A surface that mixes carboxylates, hydrophobic side chains and exposed backbone poses a chemical problem: a binder must cover the nonpolar patches without stranding polar groups that give up their water on contact. The site considered here, on the hydrogenase nickel incorporation protein HybF from an unclassified member of the Actinomycetota, is such a surface, and the binder is a nanobody. All structures and binding effects described are computed, not measured.

The target sequence is MHEIGITQGIIDRAREAAVQNGAERITEVHIVITPVADFTEDALQMFFTMLTEDDDLFRGAVLHADHRPVAATCQECGDEFSVEAPGPTCPKCGSFNVRLDPEAPMVQLTDVIIDEG

The starting nanobody is QVQLVESGGGSVQAGGSLRLSCAASGNISSISAMGWFRQAPGKEREGVAALIISIGRIYYADSVKGRFTVSLDNAKNTVYLQMNSLKPEDTALYYCAAGNKALVYRLRRVSSYDYWGQGTQVTVSA

Backbone model:
């Protein structure tokens, strides 16, 4: 499952950043999820819990997800609109031929909150 | 460069209220965290409250939780600290602080903030 690999990557980046800052504990991990992702926040939450359950650095840590829309262009009629959920259709003409912003990430780590002791 | 100017300090009797203001100017687009610190005579500077602007997360020290409130006026680039139910133990020089964008935040540590105001005195008499 590529969700577990994505979640592990977030954990690894958060750990690296926290350790570089001398943290004993991470209290919050903040991510952005976009409609480019073909998986749910619930899946990321489940894997976050599973992958951190025996890790003292992450004990009690909360994963916060911010769902961010993505700009899209209809390839049939050229309409430009914002997509908030996976599987978009053009609001003007109904086409499924929609191009999402190629720069939009599926998931991005944005903030790590650490406890100072 | 970011410049921070505090105002609103003063003297009040215990149980009273004060509202501190921190006006930010300069290159404020680089700022992602703002905090309030205080230092009483002979003591270390301690964190009182903090705000991560990018995620809207607000933190309070246990000693002020429920009594102090942080708010942000984006139009004026001003952060406020509303201090209610003041106690003599709240007497201190209060500083506004701002930090540049970062991946990791230590909101209680002075080293996490790049810019500091000159401070405003709050005195609470018994």
């Amino acid at each position: 499952m590529h969700e577990i690999g994505i979640t592990q990557g977030i954990i690894d980046r958060a750990r690296e950043a926290a350790v570089q800052n001398g943290a004993e504990r991470i209290t919050e991990v903040h991510i952005v999820i976009t409609p480019v992702a073909d998986f749910t926040e619930d899946a990321l939450q489940m894997f976050f819990t599973m992958l951190t359950e025996d890790d003292d650095l992450f004990r009690g840590a909360v994963l916060h997800a911010d769902h961010r829309p993505v700009a899209a262009t209809c390839q049939e009629c050229g309409d430009e609109f914002s997509v908030e959920a996976p599987g978009p259709t053009c609001p003007k003409c109904g086409s499924f031929n929609v191009r999402l912003d190629p720069e939009a990430p599926m998931v991005q780590l944005t903030d790590v909150i650490i406890d100072e002791g | 460069q970011v410049q921070l100017v505090e105002s609103g300090g003063g003297s009040v009797q215990a149980g009273g209220s004060l509202r501190l203001s921190c006006a930010a100017s300069g290159n404020i687009s680089s700022i992602s965290a703002m905090g309030w610190f205080r230092q009483a005579p002979g003591k270390e500077r301690e964190g009182v409250a903090a705000l991560i602007i990018s995620i809207g997360r607000i933190y309070y020290a246990d000693s002020v939780k429920g009594r102090f409130t942080v708010s942000l006026d984006n139009a004026k680039n001003t952060v406020y600290l509303q201090m209610n139910s003041l106690k003599p133990e709240d007497t201190a020089l209060y500083y506004c602080a701002a930090g540049n964008k970062a991946l990791v935040y230590r909101l209680r540590r002075v080293s996490s903030y790049d810019y500091w105001g000159q401070g405003t005195q709050v005195t609470v008499s018994a």

Numbering is sequential along each chain rather than by an antibody scheme. The nanobody's CDR3 pairs its backbone with the target strand at Val112 and Ile114 and reaches the neighbouring helix, while CDR2 lies over the target's Glu28, His30 and Asp111. Each mutant is built on, and compared with, the working design, the best one up to that point.

The first mutant combines R57Y in CDR2 with V104T and R109K in CDR3. Arg57 and Arg109 form salt bridges with the target's Glu28 and Glu116, and Val104 rests on its Ala17, Asn21 and Ile114. As far as binding goes, the combination is predicted to be strongly detrimental. No reliable pose emerges, though losing a charge pair and placing a hydroxyl in a largely nonpolar patch are both plausible costs.

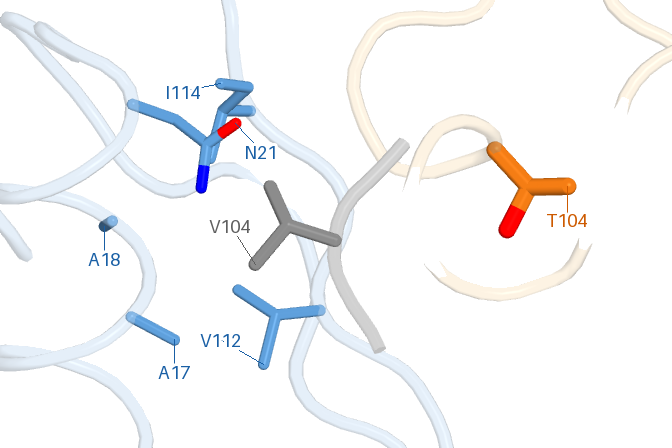
V104T laid onto the earlier design's pose near the target's Ala17, Asn21 and Ile114, with the old side chain gray, the new one orange and target residues blue. The close-ups each come from a single predicted structure, whose polar contacts are dashed; some don't hold up in repeat predictions, and the text doesn't count them.

Y105G and R106G remove adjacent CDR3 side chains. Tyr105 covers the target's Asp111 and Ile113 and makes backbone hydrogen bonds to Val112 and Ile114; Arg106 bonds to the target backbone at Asn21 and Gly22 and lies against Ile114 and Glu116. Put simply, this binder is expected to stick far less tightly. Its placement is uncertain, but consecutive glycines probably both strip away packing and loosen the pairing segment.

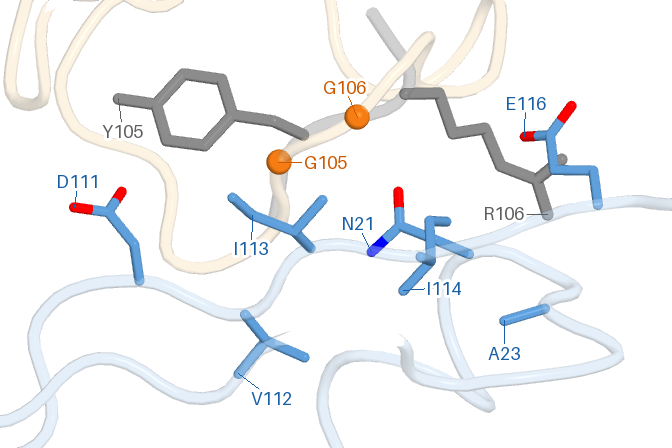
Y105G and R106G with the target's Asn21, Asp111, Ile113 and Ile114.

R57I and R106W replace the arginine paired with the target's Glu28 and the one bonded to its backbone at Asn21 and Gly22. The computed outcome, relative to the working design, is a large loss. The complex cannot be modelled with confidence; hydrophobic bulk is presumably a poor substitute for positive charge on this acidic surface.

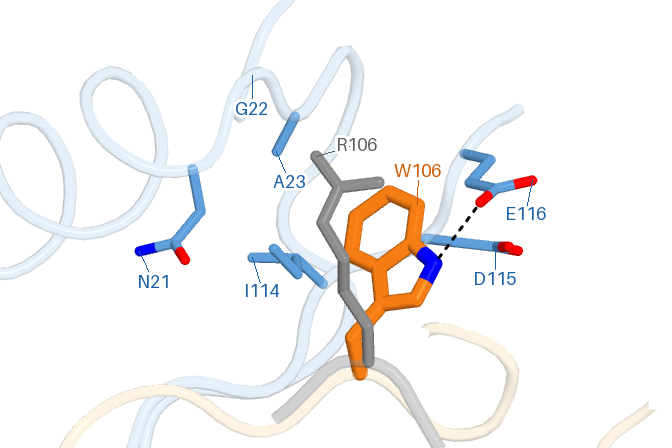
R106W with the target's Asn21, Gly22, Ile114 and Glu116.

The next mutant carries I55Y, Y105W and R106D. In CDR2, Ile55 sits on the target's His30 and Asp111, while Tyr105 and Arg106 flank the paired strand. Against the target, these mutations make for a worse predicted binder. Again there is no dependable pose, although an aspartate near the target's Glu116 could be repelled, and the larger rings may fit poorly.

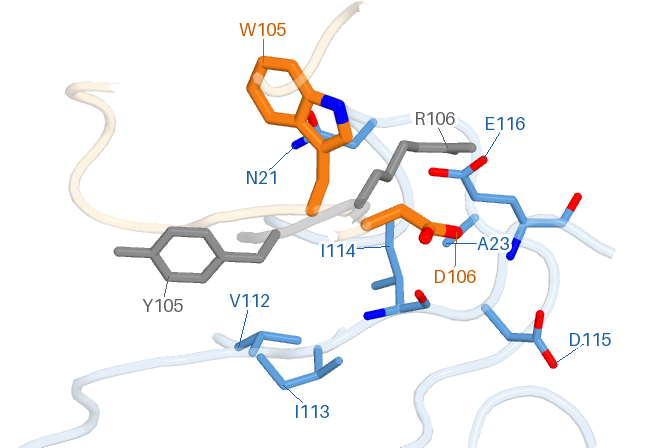
Y105W and R106D laid onto the earlier design's pose near the target's Asn21, Ile113 and Glu116.

L103E, Y105H and R109K all fall in CDR3. Leu103 contacts the target's Ala17, Leu109, Thr110 and Val112, Tyr105 covers Asp111 and Ile113, and Arg109 pairs with Glu116. For binding, the set is predicted to be highly beneficial, and it becomes the working design. Glu103 forms a salt bridge with the target's Arg13, His105 adds a hydrogen bond to Asp111, and Lys109 retains the bridge to Glu116. The backbone pairing survives, and the binder's Leu107 now meets the target's Ile113. Better polar matching may explain the gain, though no single mutation can be credited.

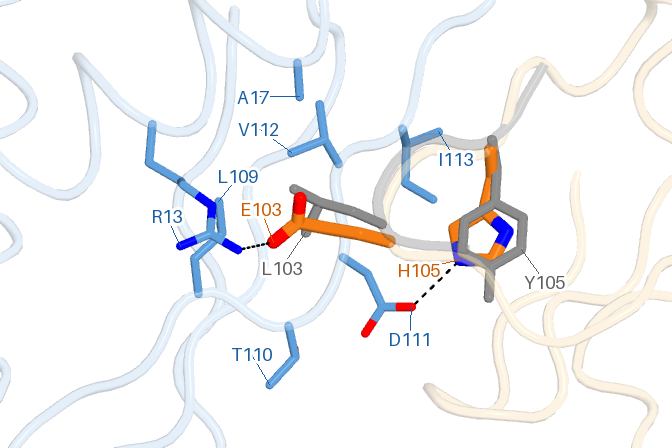
L103E and Y105H with the target's Arg13, Ala17, Asp111 and Ile113.

R57K and L107P come next. Arg57 pairs with the target's Glu28, while Leu107 touches its Ile113 and Asp115 and makes a backbone hydrogen bond to Ile114. In short, the mutant is predicted to stick more tightly, and both mutations are kept. Lys57 preserves the salt bridge, and Pro107 stays against the target's Ile113 but loses the backbone bond. The contacts alone do not explain the gain; proline may stiffen the loop in a useful shape.

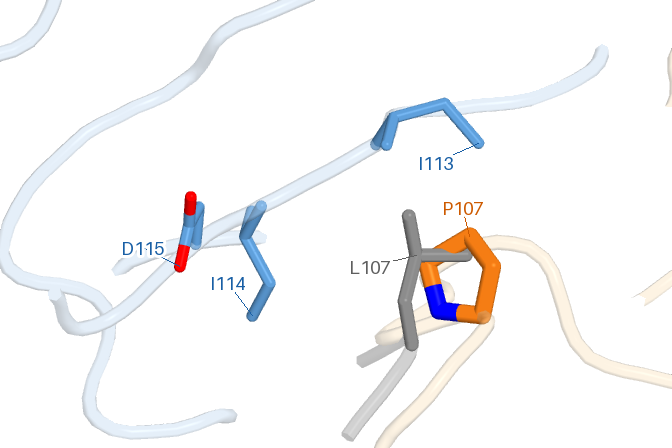
L107P with the target's Ile113, Ile114 and Asp115.

Y59R and R106H alter both loops. Tyr59 hydrogen-bonds to the target's Glu28 and leans on Ile113, while Arg106 bonds to the backbone of Asn21 and lies on Ile114. The predicted result is a heavy loss. Arg59 only grazes the target's Ile113, and His106 contacts Ile114 and Asp115 without bonding to Asn21. The binder's Ile52 and Ile55 gain contact with the target's Ile113, which apparently cannot offset the missing hydrogen bonds.

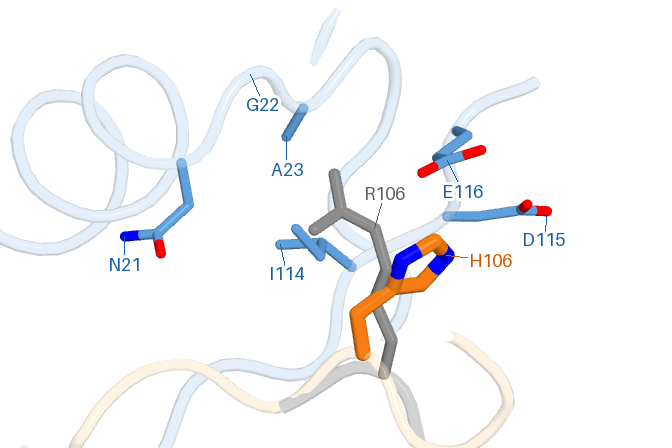
R106H with the target's Asn21, Ile114 and Asp115.

I55Y and E103Y introduce two aromatic rings. Ile55 rests on the target's His30 and Asp111, whereas Glu103, as now modelled, holds steadily only through its backbone bond to Val112. The pair makes for a much worse binder in the prediction. Tyr55 meets the same partners as isoleucine, and Tyr103 adds packing on the target's Ala17, Leu109 and Val112. These contacts do not account for the decline, although either ring may be awkward to accommodate.

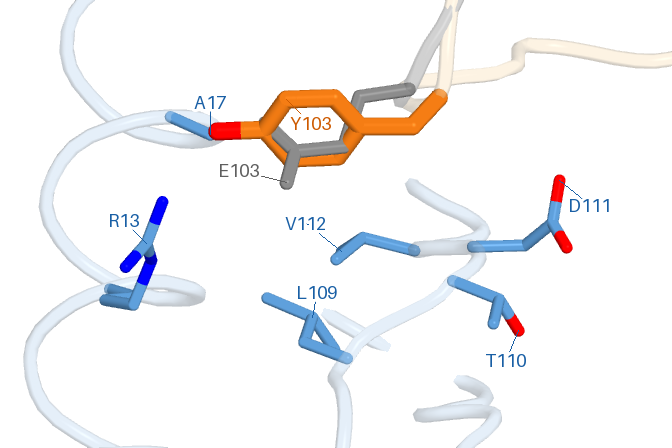
E103Y with the target's Ala17, Leu109 and Val112.

E103Q and V104L change neighbouring residues, one bonded through its backbone to the target's Val112, the other resting on Ala17, Asn21 and Ile114. Where binding is concerned, the mutant is predicted to be roughly neutral, and the working design stands. Gln103 hydrogen-bonds to the backbone of the target's Leu109, and Leu104 extends to Ala18 and Val112. Unless opposing effects cancel, the binder's glutamate is dispensable and a somewhat larger aliphatic residue fits beside it.

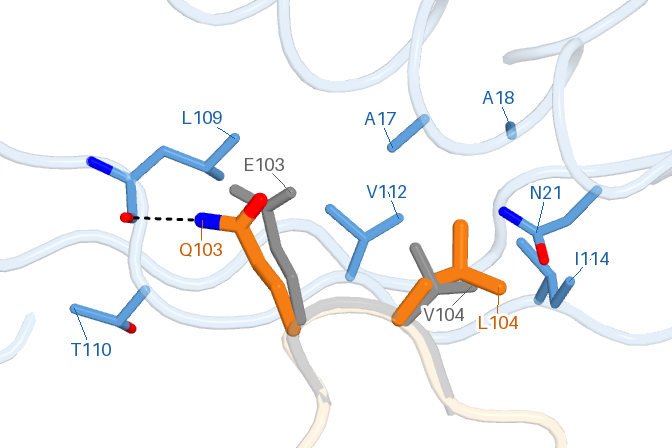
V104L and E103Q with the target's Ala17, Ala18, Leu109 and Ile114.

I55F, Y59I and E103L replace the contact with the target's His30 and Asp111, the hydrogen-bond donor to Glu28, and the residue paired with Val112. Simply stated, the binder is expected to hold less tightly. Phe55 additionally reaches the target's Ile113, Leu103 regains its original packing, and the binder's Arg108 bridges to Asp115, but Ile59 makes only glancing contact. The lost bond to the target's Glu28 may outweigh these additions.

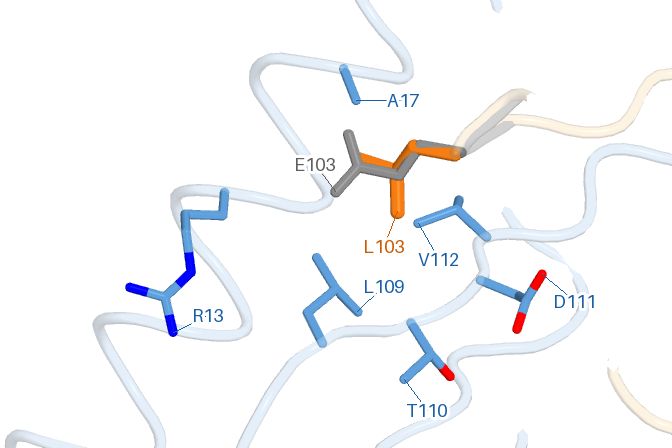
E103L with the target's Ala17, Leu109, Thr110 and Val112.

E103G and S112G both lie in CDR3. Glu103 contributes its backbone bond to the target's Val112, and the binder's Ser112 has no persistent target contact. The computed outcome is a gain, and this mutant becomes the working design. Gly103 keeps the backbone bond, and Gly112 likewise makes no lasting contact. The contacts offer no explanation, though either glycine might let the loop settle with less strain.

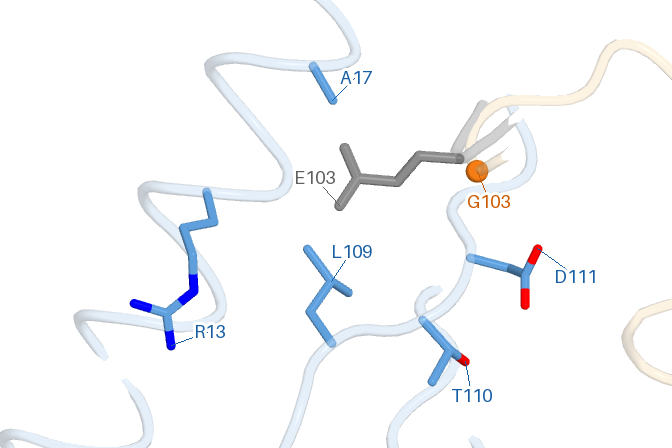
E103G with the target's Arg13, Ala17, Leu109 and Thr110.

In the following mutant, H105Y and R108K replace a histidine hydrogen-bonded to the target's Asp111 and an arginine now paired with Glu116. Together they give a poorer predicted binder. Lys108 keeps the salt bridge, and Tyr105 keeps the packing and backbone pairing but not the bond to the target's Asp111. That bond is the likelier cause, consistent with the earlier gain when histidine was introduced, although neither comparison isolates it.

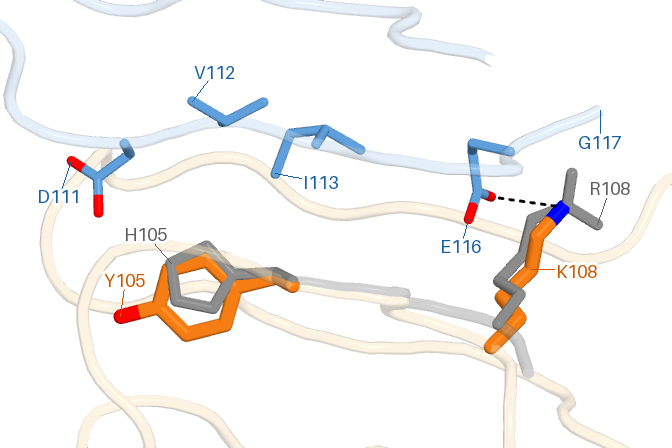
H105Y and R108K with the target's Asp111, Ile113 and Glu116.

S54G and Y59L remove two CDR2 hydroxyls. Ser54 hydrogen-bonds to the target's Asp111, and Tyr59 bonds to Glu28 while also lying against Ile113 and Glu116. The effect on binding is predicted to be severely detrimental. Neither new residue keeps a stable contact, and the binder's His105 leaves the target's Ile113 as Ile52 moves onto it. CDR2 probably relies on donors to these carboxylates for its position.

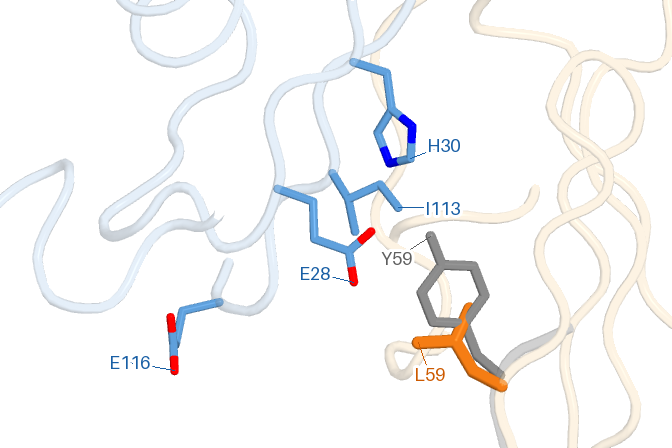
Y59L with the target's Glu28, Ile113 and Glu116.

I55D and G103H change the isoleucine on the target's His30 and Asp111 and the glycine paired with Val112. Put plainly, the mutant is expected to stick much less tightly. Asp55 hydrogen-bonds to the target's His30 but lies close to Asp111, and His103 bonds to the backbone of Thr110. Despite further new contacts in CDR2, repulsion between the two aspartates may dominate, perhaps compounded by the ring at binder position 103.

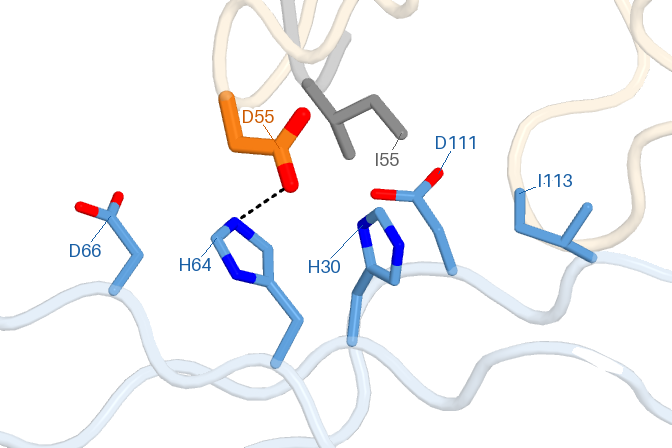
I55D with the target's His30, Asp111 and Ile113.

K57M and R108Y neutralise the residues that form salt bridges with the target's Glu28 and Glu116. Compared with the working design, the prediction is a loss. Met57 settles against the target's His30, and Tyr108 finds no steady partner. Because methionine resembles lysine in length, the result suggests that charge matters, though the two lost bridges cannot be weighed separately.

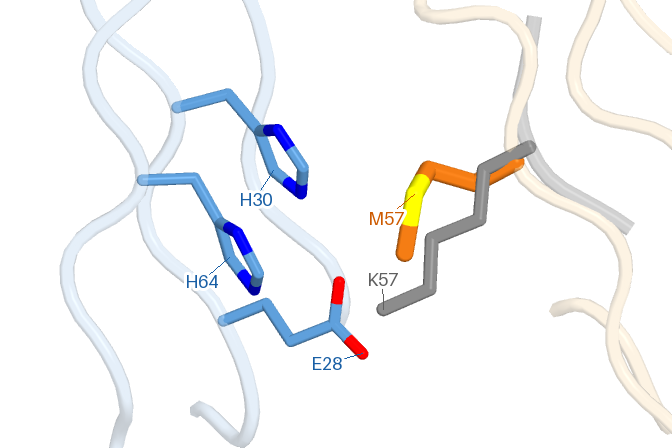
K57M with the target's Glu28, His30 and His64.

S54N, V104G and R106Y are combined next. Ser54 bonds to the target's Asp111, Val104 rests on Ala17, Asn21 and Ile114, and Arg106 bonds to the Asn21 backbone while now also bridging to Asp115. The modelled binder is far worse. Asn54 keeps its partner and adds a bond to the target's Thr110 backbone, but Gly104 scarcely reaches the surface, Tyr106 offers only packing, and His105 loses contact with the target's Ile113. The damage therefore probably lies in CDR3.

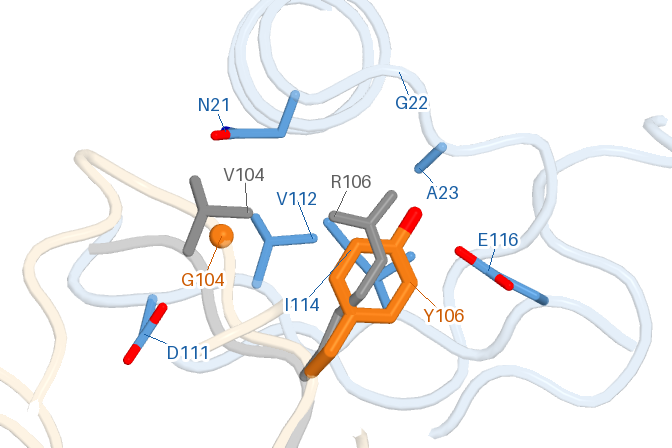
R106Y and V104G with the target's Asn21, Val112, Ile114 and Glu116.

K101L and R106L replace two CDR3 residues that hydrogen-bond to the target's Asn21, the arginine also pairing with Asp115. For binding, the change is predicted to be strongly detrimental. No trustworthy pose is obtained, but leucine can supply neither the hydrogen bonds nor the charge, which plausibly frees this part of the loop.

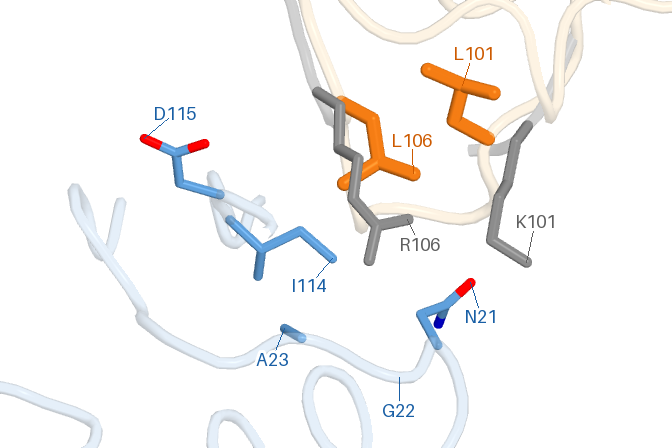
R106L and K101L with the target's Asn21, Ile114 and Asp115.

The best design overall is thus the one produced by E103G and S112G. It differs from the start by R57K, L103G, Y105H, L107P, R109K and S112G, and is predicted to bind far better, with a confidently modelled interface.

Its sequence is QVQLVESGGGSVQAGGSLRLSCAASGNISSISAMGWFRQAPGKEREGVAALIISIGKIYYADSVKGRFTVSLDNAKNTVYLQMNSLKPEDTALYYCAAGNKAGVHRPRKVSGYDYWGQGTQVTVSA

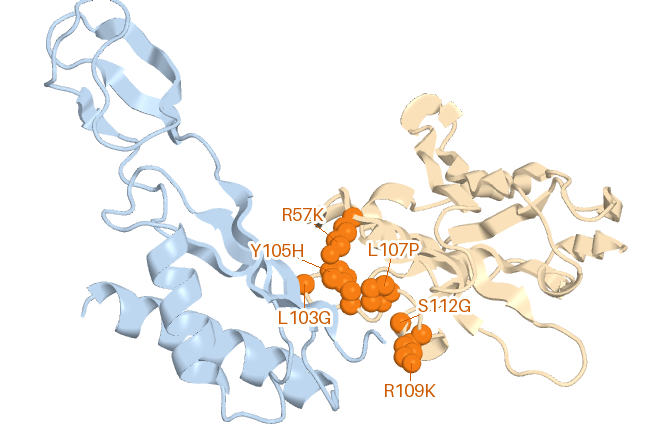
The whole final complex, with the target pale blue, the binder pale orange and the side chains that differ from the start as orange spheres.

Since every mutant changes several residues, the preferences at individual positions remain inferences. The predictions favor a CDR3 that pairs with the target's Val112 and Ile114 through the backbone of binder residues 103 and 105. Position 103 needs no side chain, 104 suits valine or leucine against the helix, 105 suits a histidine bonded to the target's Asp111, and 107 accepts proline against Ile113. Around this core they favor donors and positive charges: the binder's Ser54 for the target's Asp111, Lys57 and Tyr59 for Glu28, Lys101 for Asn21, Arg108 for Glu116, and Arg106, replaced only in mutants that fare worse, for Asn21 and Asp115. They argue against acids beside the target's carboxylates, rings at binder positions 55 and 103, glycine at 104 to 106, and trading a hydrogen bond or salt bridge for hydrophobic bulk.